Side-chain swaps in a minibinder against the molybdopterin synthase sulfur carrier subunit

The target is the bacterial molybdopterin synthase sulfur carrier subunit: MSKSSISVTVKLFAAFQEAYGVSELTLEFPQETTVSQVLEHSIAQYPQLEHWRDRTRFGLNLEFVSPDTLLQDGDEVVLIPPVSGG

The starting design is a minibinder of 91 residues: SYESPKELKAAEGVVEYIEKLLKKLVFIPDDPKNDKEIEDIFDFITEFVLKNPLQAKKILKIVDKYSVKFVNNYAIQKSKKLKVLLKKIIQ

A model of the two together, with the target as the first chain:
């Protein structure tokens, strides 16, 4: 399949959820986009999220992955910042 | 205690994600190549409960629910260690 873009579901917690105003959304990215580029997309839209750049953990299809992991069409990405709630 | 409603909601969201991770472990076969994935999951849960001790009772209930079904020996061992930690936090 030679698609020009891939579609991914992004689940959002804490500061990310607050910035976007939703807990989940679908985004489209070029082929060969890495998981960390999803975070960079978020920071480009909501610059205040830059504070979380180095502290955000990446989930991909219920597995923790390195930032340079490539995305595929239909993937579920989870951006998990530090959480302190008790 | 000075937890805000936003902090509590965020923690509950992560608890729901932890339940999905533990449910996934039920289906992981007993193969050492899965050890890294299992370790990552338990490290995440451990870090979370240490930072969110008020969620420890809820996490223990979830661990008890799924760990009885684990077939991967590494996951079984990690769940036993996590339960000890959780019970200590709850005490």
């Amino acid at each position: 399949m030679s698609k020009s873009s891939i579609s991914v579901t992004v689940k959002l917690f804490a500061a990310f959820q607050e910035a976007y105003g939703v807990s989940e959304l679908t985004l489209e990215f070029p082929q060969e986009t890495t998981v960390s580029q999803v975070l960079e997309h978020s920071i480009a839209q909501y610059p205040q999220l830059e504070h979380w750049r180095d502290r955000t953990r990446f989930g991909l299809n219920l597995e923790f992955v390195s930032p340079d992991t490539l995305l595929q069409d239909g993937d579920e990405v989870v951006l998990i910042p530090p959480v302190s709630g008790g | 205690s000075y937890e805000s409603p936003k902090e509590l909601k965020a923690a509950e969201g992560v608890v729901e994600y932890i339940e999905k991770l533990l449910k996934k472990l039920v289906f992981i076969p007993d193969d050492p190549k899965n050890d890294k994935e299992i370790e990552d999951i338990f490290d995440f849960i451990t870090e979370f409960v240490l930072k969110n001790p008020l969620q420890a009772k809820k996490i223990l209930k979830i661990v008890d629910k799924y760990s009885v079904k684990f077939v991967n020996n590494y996951a079984i061992q990690k769940s036993k260690k996590l339960k000890v930690l959780l019970k200590k936090i709850i005490q």

All structures and effects described here come from comparing computed predictions, and none has been measured.

The first variant puts valine in place of Leu21, in the binder's first helix. Per the model, this probably lowers affinity sharply. Leucine rests against target Leu62 and Phe64, whereas the variant cannot be placed reliably on the target. The shorter valine may fail to reach a hydrophobic patch on which the starting pose depends. The starting design remains the parent sequence, the best so far and the basis for the next variant.

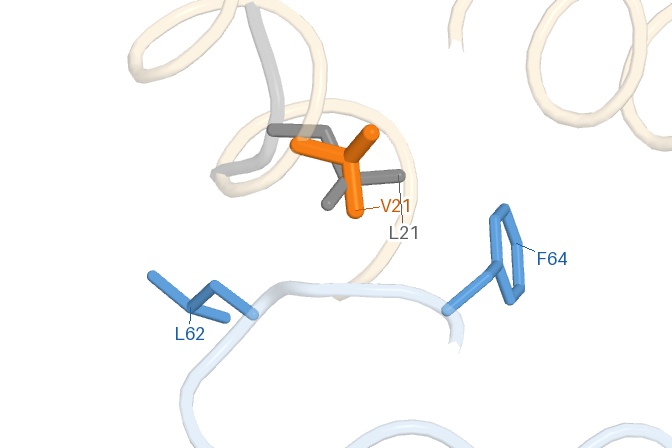
Valine (orange) in place of Leu21 (gray), with target Leu62 and Phe64 in blue. Each close-up shows one of several predicted models, with close polar atoms joined by dashes; a bond that most other predictions lack is treated as absent in the text.

With phenylalanine in place of Leu21 and isoleucine in place of Lys24, the design is predicted to be a far worse binder than the parent sequence. No dependable complex emerges. Isoleucine cannot reproduce the lysine's hydrogen bond to the backbone of target Leu62, and the ring may fit poorly, but the two effects cannot be separated.

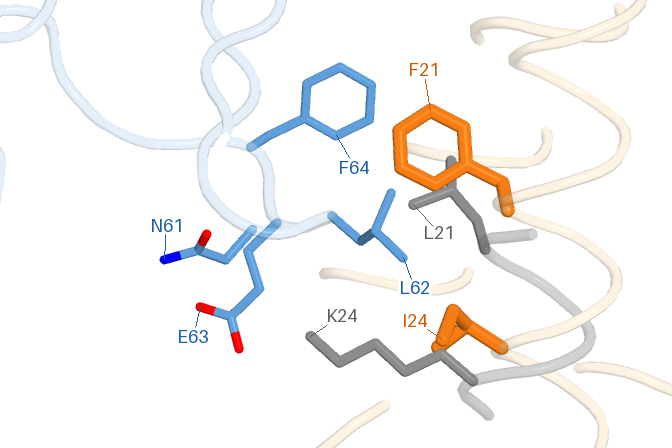
Phenylalanine in place of Leu21 and isoleucine in place of Lys24, with target Asn61 through Phe64.

Glutamine in place of Glu3, in the binder's opening loop, is next paired with phenylalanine in place of Leu21. In silico, affinity declines steeply. The ring keeps leucine's contacts, but glutamine only grazes target Ser84, where glutamate lay along Gly85 and hydrogen-bonded to the Gly86 backbone. Binder Asn52 and Leu54 also lose their hydrogen bonds to this tail of the target, and its loosening may explain the decline.

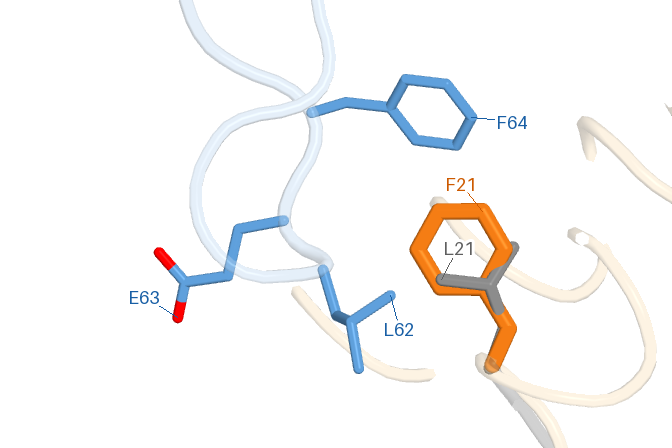
Phenylalanine in place of Leu21, with target Leu62, Glu63 and Phe64.

Modelling suggests that, with leucine in place of Ala11 and tyrosine in place of Phe44, the binder loses much of its affinity. The leucine, in the first helix, makes fuller contact with target Val83, while the tyrosine, in the second, keeps phenylalanine's target partners Arg57, Phe64 and Ile80. Binder Leu54, however, parts from target Gly86. Either that loss or a hydroxyl in a largely nonpolar site could be responsible.

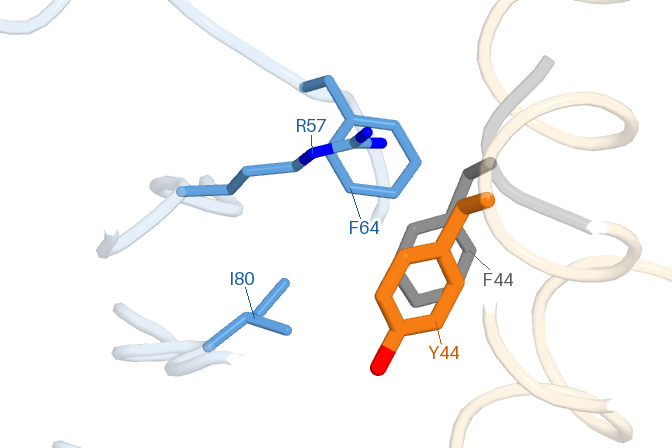
Tyrosine in place of Phe44, with target Arg57, Phe64 and Ile80.

The variant with tryptophan in place of Lys20, in the first helix, is expected to bind more strongly than the parent sequence. Lysine touches target Leu62 but holds its positive charge near target Lys11. Tryptophan spreads across target Lys11, Phe13, Leu62, Glu76 and Val78, so it plausibly both removes a repulsion and buries more nonpolar surface. The pose shifts as well: binder Val14 and Glu16 meet target Pro81 and Phe13, respectively, while binder Tyr17 and Leu21 ease away from Leu62. This variant becomes the parent sequence.

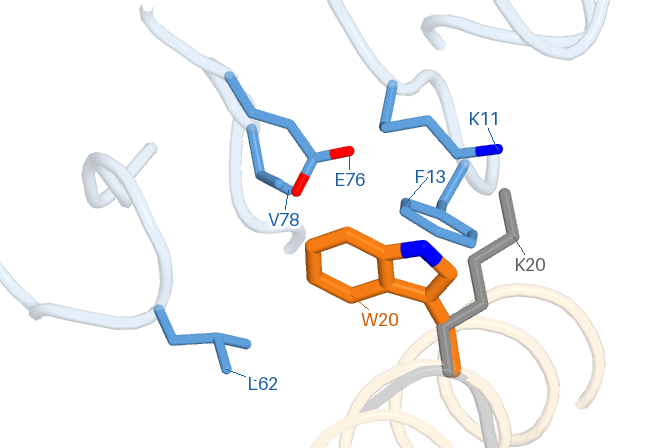
Tryptophan in place of Lys20, with the old binder laid onto the new pose beside target Lys11, Phe13, Leu62, Glu76 and Val78.

According to the model, valine in place of Glu16 probably causes a large drop in affinity. The glutamate leans on target Phe13 from the first helix, and the variant has no trustworthy placement to compare. Valine's branched side chain suits helices poorly, which may contribute, but the contacts leave the cause open.

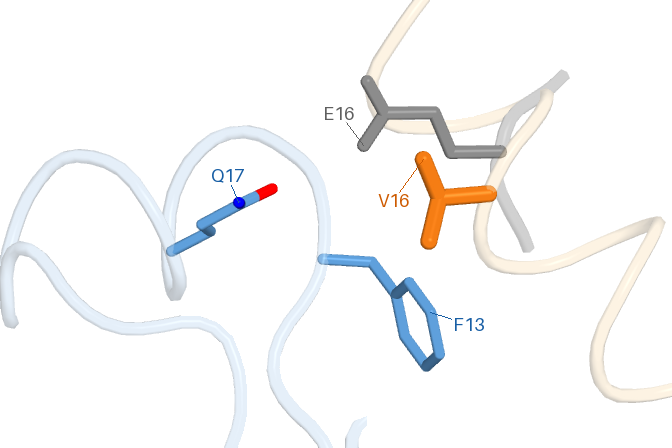
Valine in place of Glu16, with target Phe13 and Gln17.

Alanine in place of Glu12, together with arginine in place of Glu37, gives a better predicted binder than the parent sequence. Binder position 12, in the first helix, has no lasting target contact in either form. In the second helix, arginine keeps glutamate's contact with target Leu62 and adds a salt bridge to target Glu63. Pairing opposite charges is the likelier source of the gain, although neither swap is tested alone. Both are carried forward alongside Trp20.

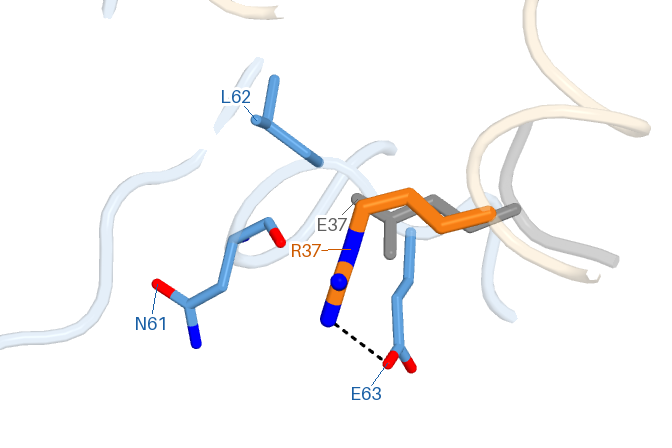
Arginine in place of Glu37, with target Asn61, Leu62 and Glu63.

With arginine in place of Gly13 and valine in place of Leu21, both in the first helix, computed affinity declines. Where glycine only skims the target, arginine reaches its Ala14 and forms a salt bridge with its Glu18. However, binder Glu16 leaves target Phe13, and binder Arg37 loses its bridge to Glu63. Leucine and valine alike only brush target Leu62, so position 21 may matter less in this pose than at the start.

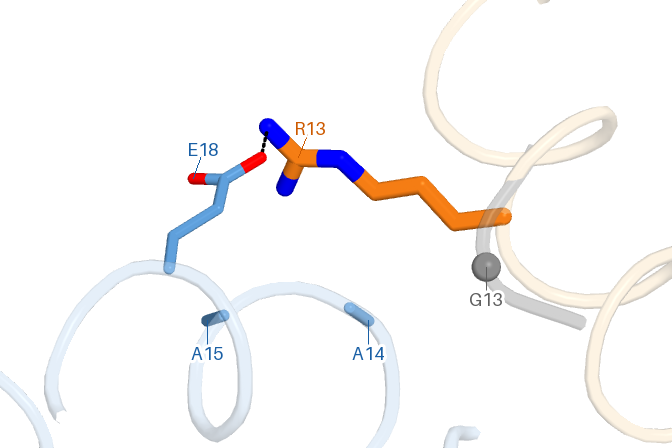
Arginine in place of Gly13, with target Ala14, Ala15 and Glu18.

When arginine in place of Gly13 comes with lysine in place of Asn73, modelling indicates that the binder loses affinity. The arginine again meets target Ala14 and pairs with Glu18, while binder position 73, in the fourth helix, has no steady partner on the target before or after. These contacts do not account for the loss.

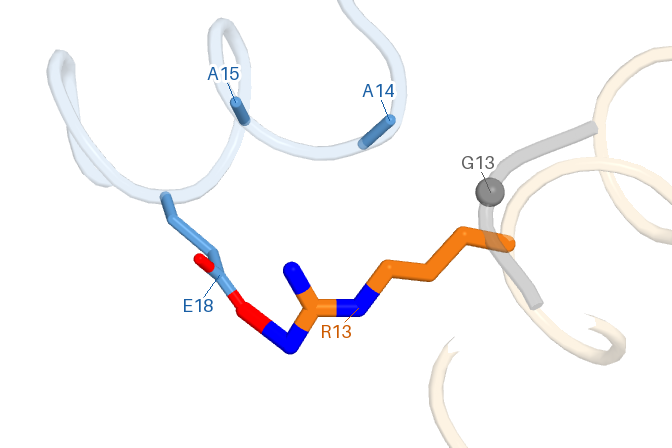
Arginine in place of Gly13, shown beside target Ala14, Ala15 and Glu18.

Putting lysine back in place of Trp20 yields a variant predicted to bind less strongly than the parent sequence. The broad aromatic contact shrinks to target Leu62 alone, and positive charge returns beside target Lys11. The pose shifts, and binder Lys24 loses a salt bridge to target Glu76. The reversal supports the earlier inference that this patch prefers an uncharged ring.

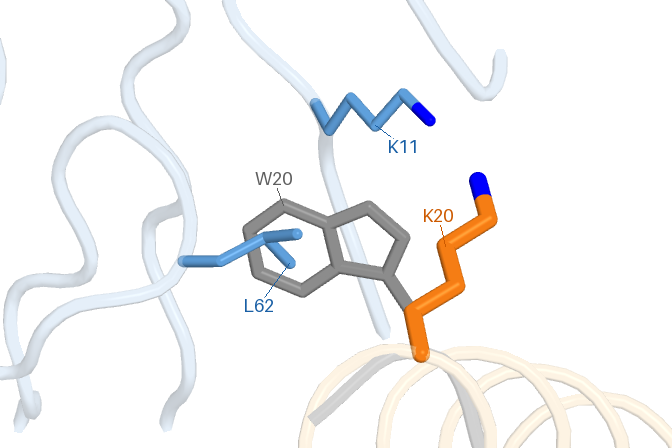
Lysine in place of Trp20, with the old binder laid onto the new pose beside target Lys11 and Leu62.

Per the model, glutamine in place of Tyr17 probably weakens binding severely. From the first helix, tyrosine covers target Phe13, Val78 and Ile80. Glutamine still reaches Phe13 and Ile80 but misses Val78, and a flexible polar amide is presumably a poor substitute for a ring on such a hydrophobic surface.

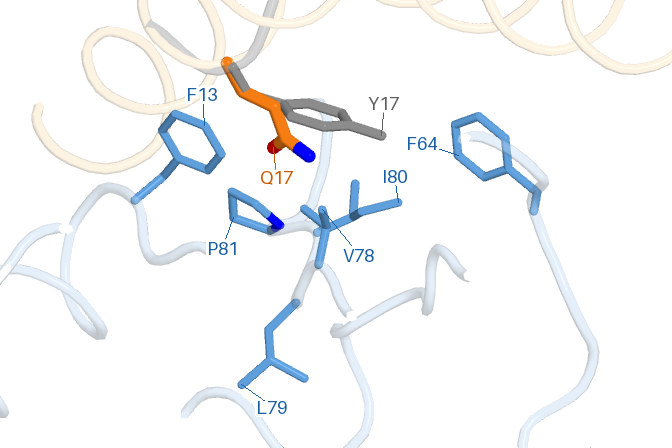
Glutamine in place of Tyr17, with target residues including Phe13, Val78 and Ile80.

The variant with lysine in place of Val14 and tyrosine in place of Leu21 is modelled as a much worse binder than the parent sequence. Valine sits against target Pro81 and leucine lightly touches target Leu62, but the new residues' contacts are unknown because the complex is too uncertain. A charge beside the nonpolar proline or excess bulk at binder position 21 could each be at fault.

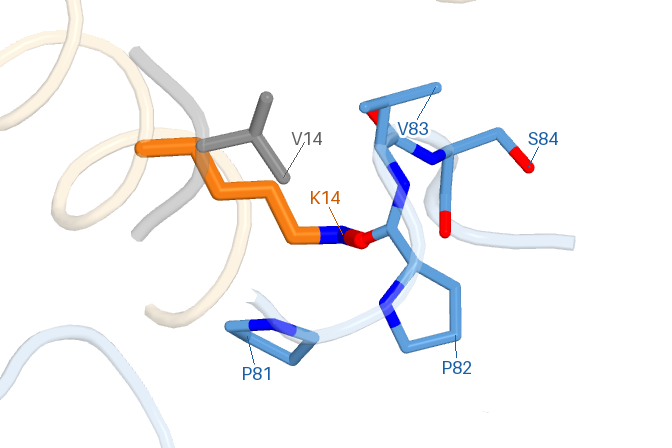
Lysine in place of Val14, with target Pro81, Pro82, Val83 and Ser84.

With phenylalanine in place of Val14 and tyrosine in place of Phe44, affinity in silico falls far below that of the parent sequence. The new phenylalanine keeps target Pro81 and adds Val83. The tyrosine, however, loses contact with target Arg57, whose salt bridge to binder Glu47 also breaks. Both variants bearing Tyr44 fare badly, which casts suspicion on the hydroxyl, though each carries a second swap.

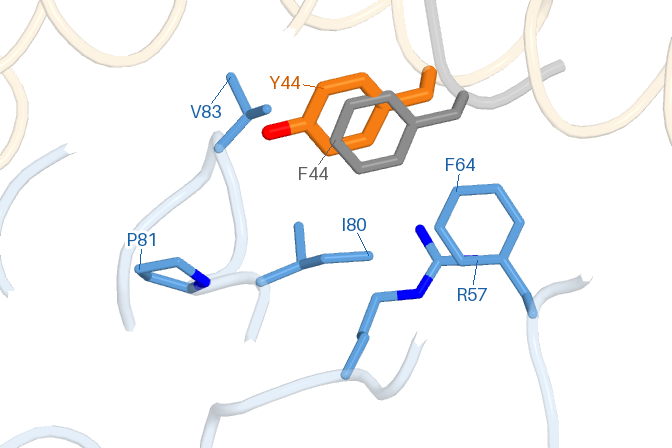
Tyrosine in place of Phe44, with target Arg57, Phe64, Ile80, Pro81 and Val83.

Modelling suggests that the binder retains its affinity with tyrosine in place of Trp20 and methionine in place of Asn52. Tyrosine covers the same target residues as tryptophan and adds a hydrogen bond to Glu76. Methionine, in the loop after the second helix, gives up asparagine's hydrogen bond to the backbone of target Val83. Another aromatic residue thus seems acceptable at position 20, although a gain and a loss may be cancelling. Neither swap is kept.

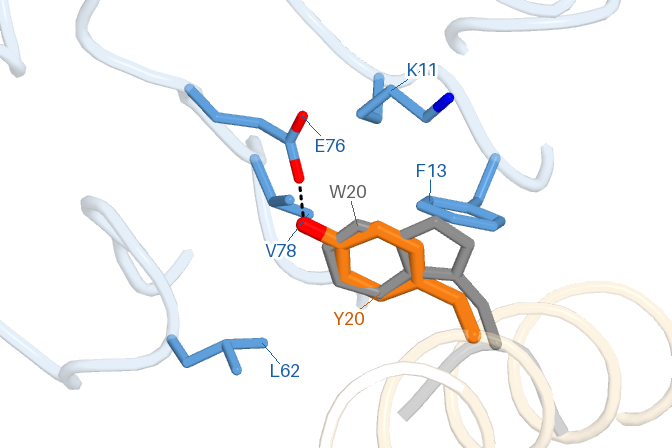
Tyrosine in place of Trp20, with target Lys11, Phe13, Leu62, Glu76 and Val78.

The variant with leucine in place of Lys51, at the end of the second helix, is expected to bind about as strongly as the parent sequence. Both side chains lie against target Val83, suggesting that this contact relies on hydrocarbon and has little need of the charge. The parent sequence stays as it is.

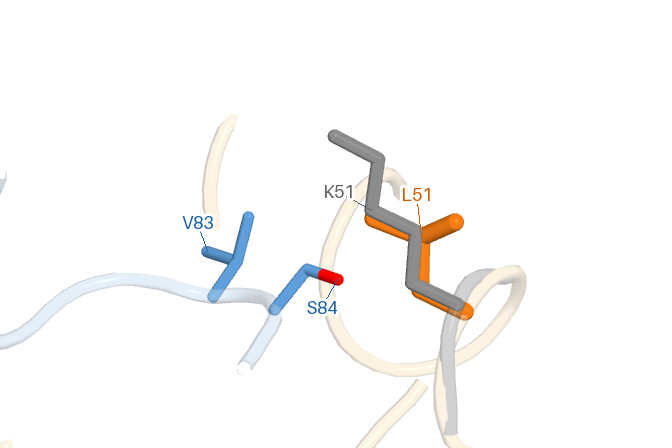
Leucine in place of Lys51, with target Val83 and Ser84.

Arginine in place of Gly13, this time alone, probably lowers affinity according to the model. The salt bridge to target Glu18 forms again, while binder Glu16 comes away from target Phe13. This swap is therefore enough to incur a penalty. Perhaps a long side chain disturbs the seating of the helix by more than the new ion pair repays.

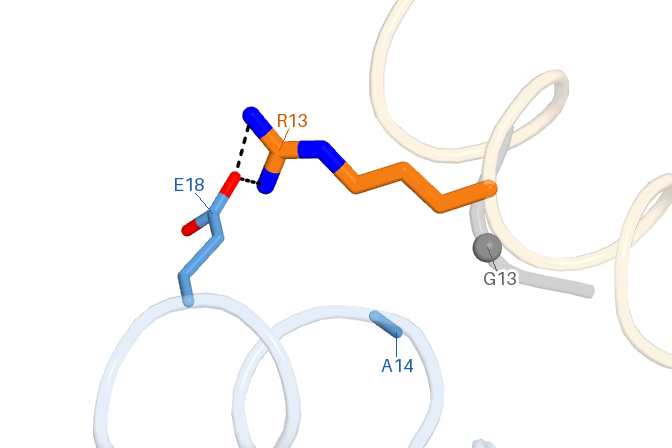
Arginine in place of Gly13, with target Ala14 and Glu18.

With leucine in place of Phe44 and threonine in place of Lys51, the variant is predicted to be about as good a binder as the parent sequence. Leucine holds target Phe64 and Val83 but releases Arg57 and Ile80. Threonine meets target Ser84 instead of Val83, which gains a contact with binder Val14. A ring appears dispensable at position 44 if the side chain stays nonpolar, but the swaps are not adopted.

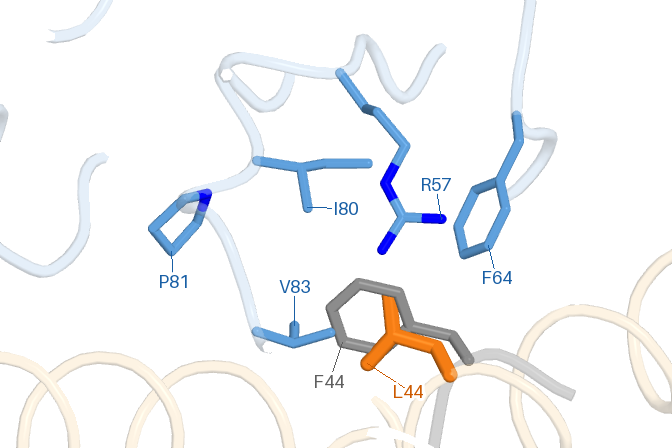
Leucine in place of Phe44, with target Arg57, Phe64, Ile80, Pro81 and Val83.

Aspartate in place of Glu7, early in the first helix, leaves computed affinity on par with the parent sequence. Glutamate only grazes target Gly85 and Gly86, and the shorter aspartate makes no persistent contact. Binder Tyr2 newly engages target Pro82 through Ser84 without evident net benefit, and the swap is not kept.

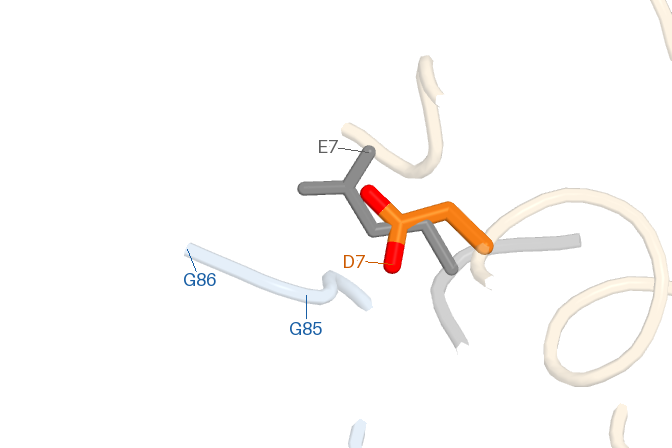
Aspartate in place of Glu7, with target Gly85 and Gly86.

The best design overall carries alanine in place of Glu12, tryptophan in place of Lys20 and arginine in place of Glu37. Its interface is modelled with confidence, and it is predicted to bind far better than the starting design.

Its sequence is: SYESPKELKAAAGVVEYIEWLLKKLVFIPDDPKNDKRIEDIFDFITEFVLKNPLQAKKILKIVDKYSVKFVNNYAIQKSKKLKVLLKKIIQ

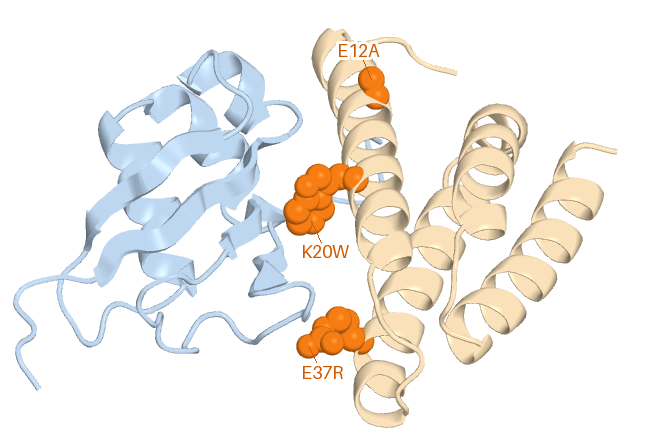
The whole final complex, with the target pale blue, the binder pale orange and the side chains that differ from the start as orange spheres.

The predictions favor a binder that covers the target's hydrophobic surface around Phe13, Leu62, Val78 and Ile80 with aromatic side chains: tyrosine at binder position 17 and tryptophan, or possibly tyrosine, at 20. Position 44 suits a nonpolar residue, phenylalanine or apparently leucine, against target Phe64 and Val83. Binder Val14 and Phe48 extend the packing to target Pro81 and Val83, and position 51 tolerates varied side chains. Around this core, the favored design matches charges, pairing binder Lys24, Arg37 and Glu47 with target Glu76, Glu63 and Arg57, respectively.

On the binder, the predictions disfavor lysine at 20, glutamine at 17, valine at 16 and arginine at 13, even though the last gains a salt bridge. Tyrosine at 44 and larger residues at 14 are suspect on the evidence of paired swaps only, and Leu21 is best retained, since every variant that replaces it is predicted to bind more weakly.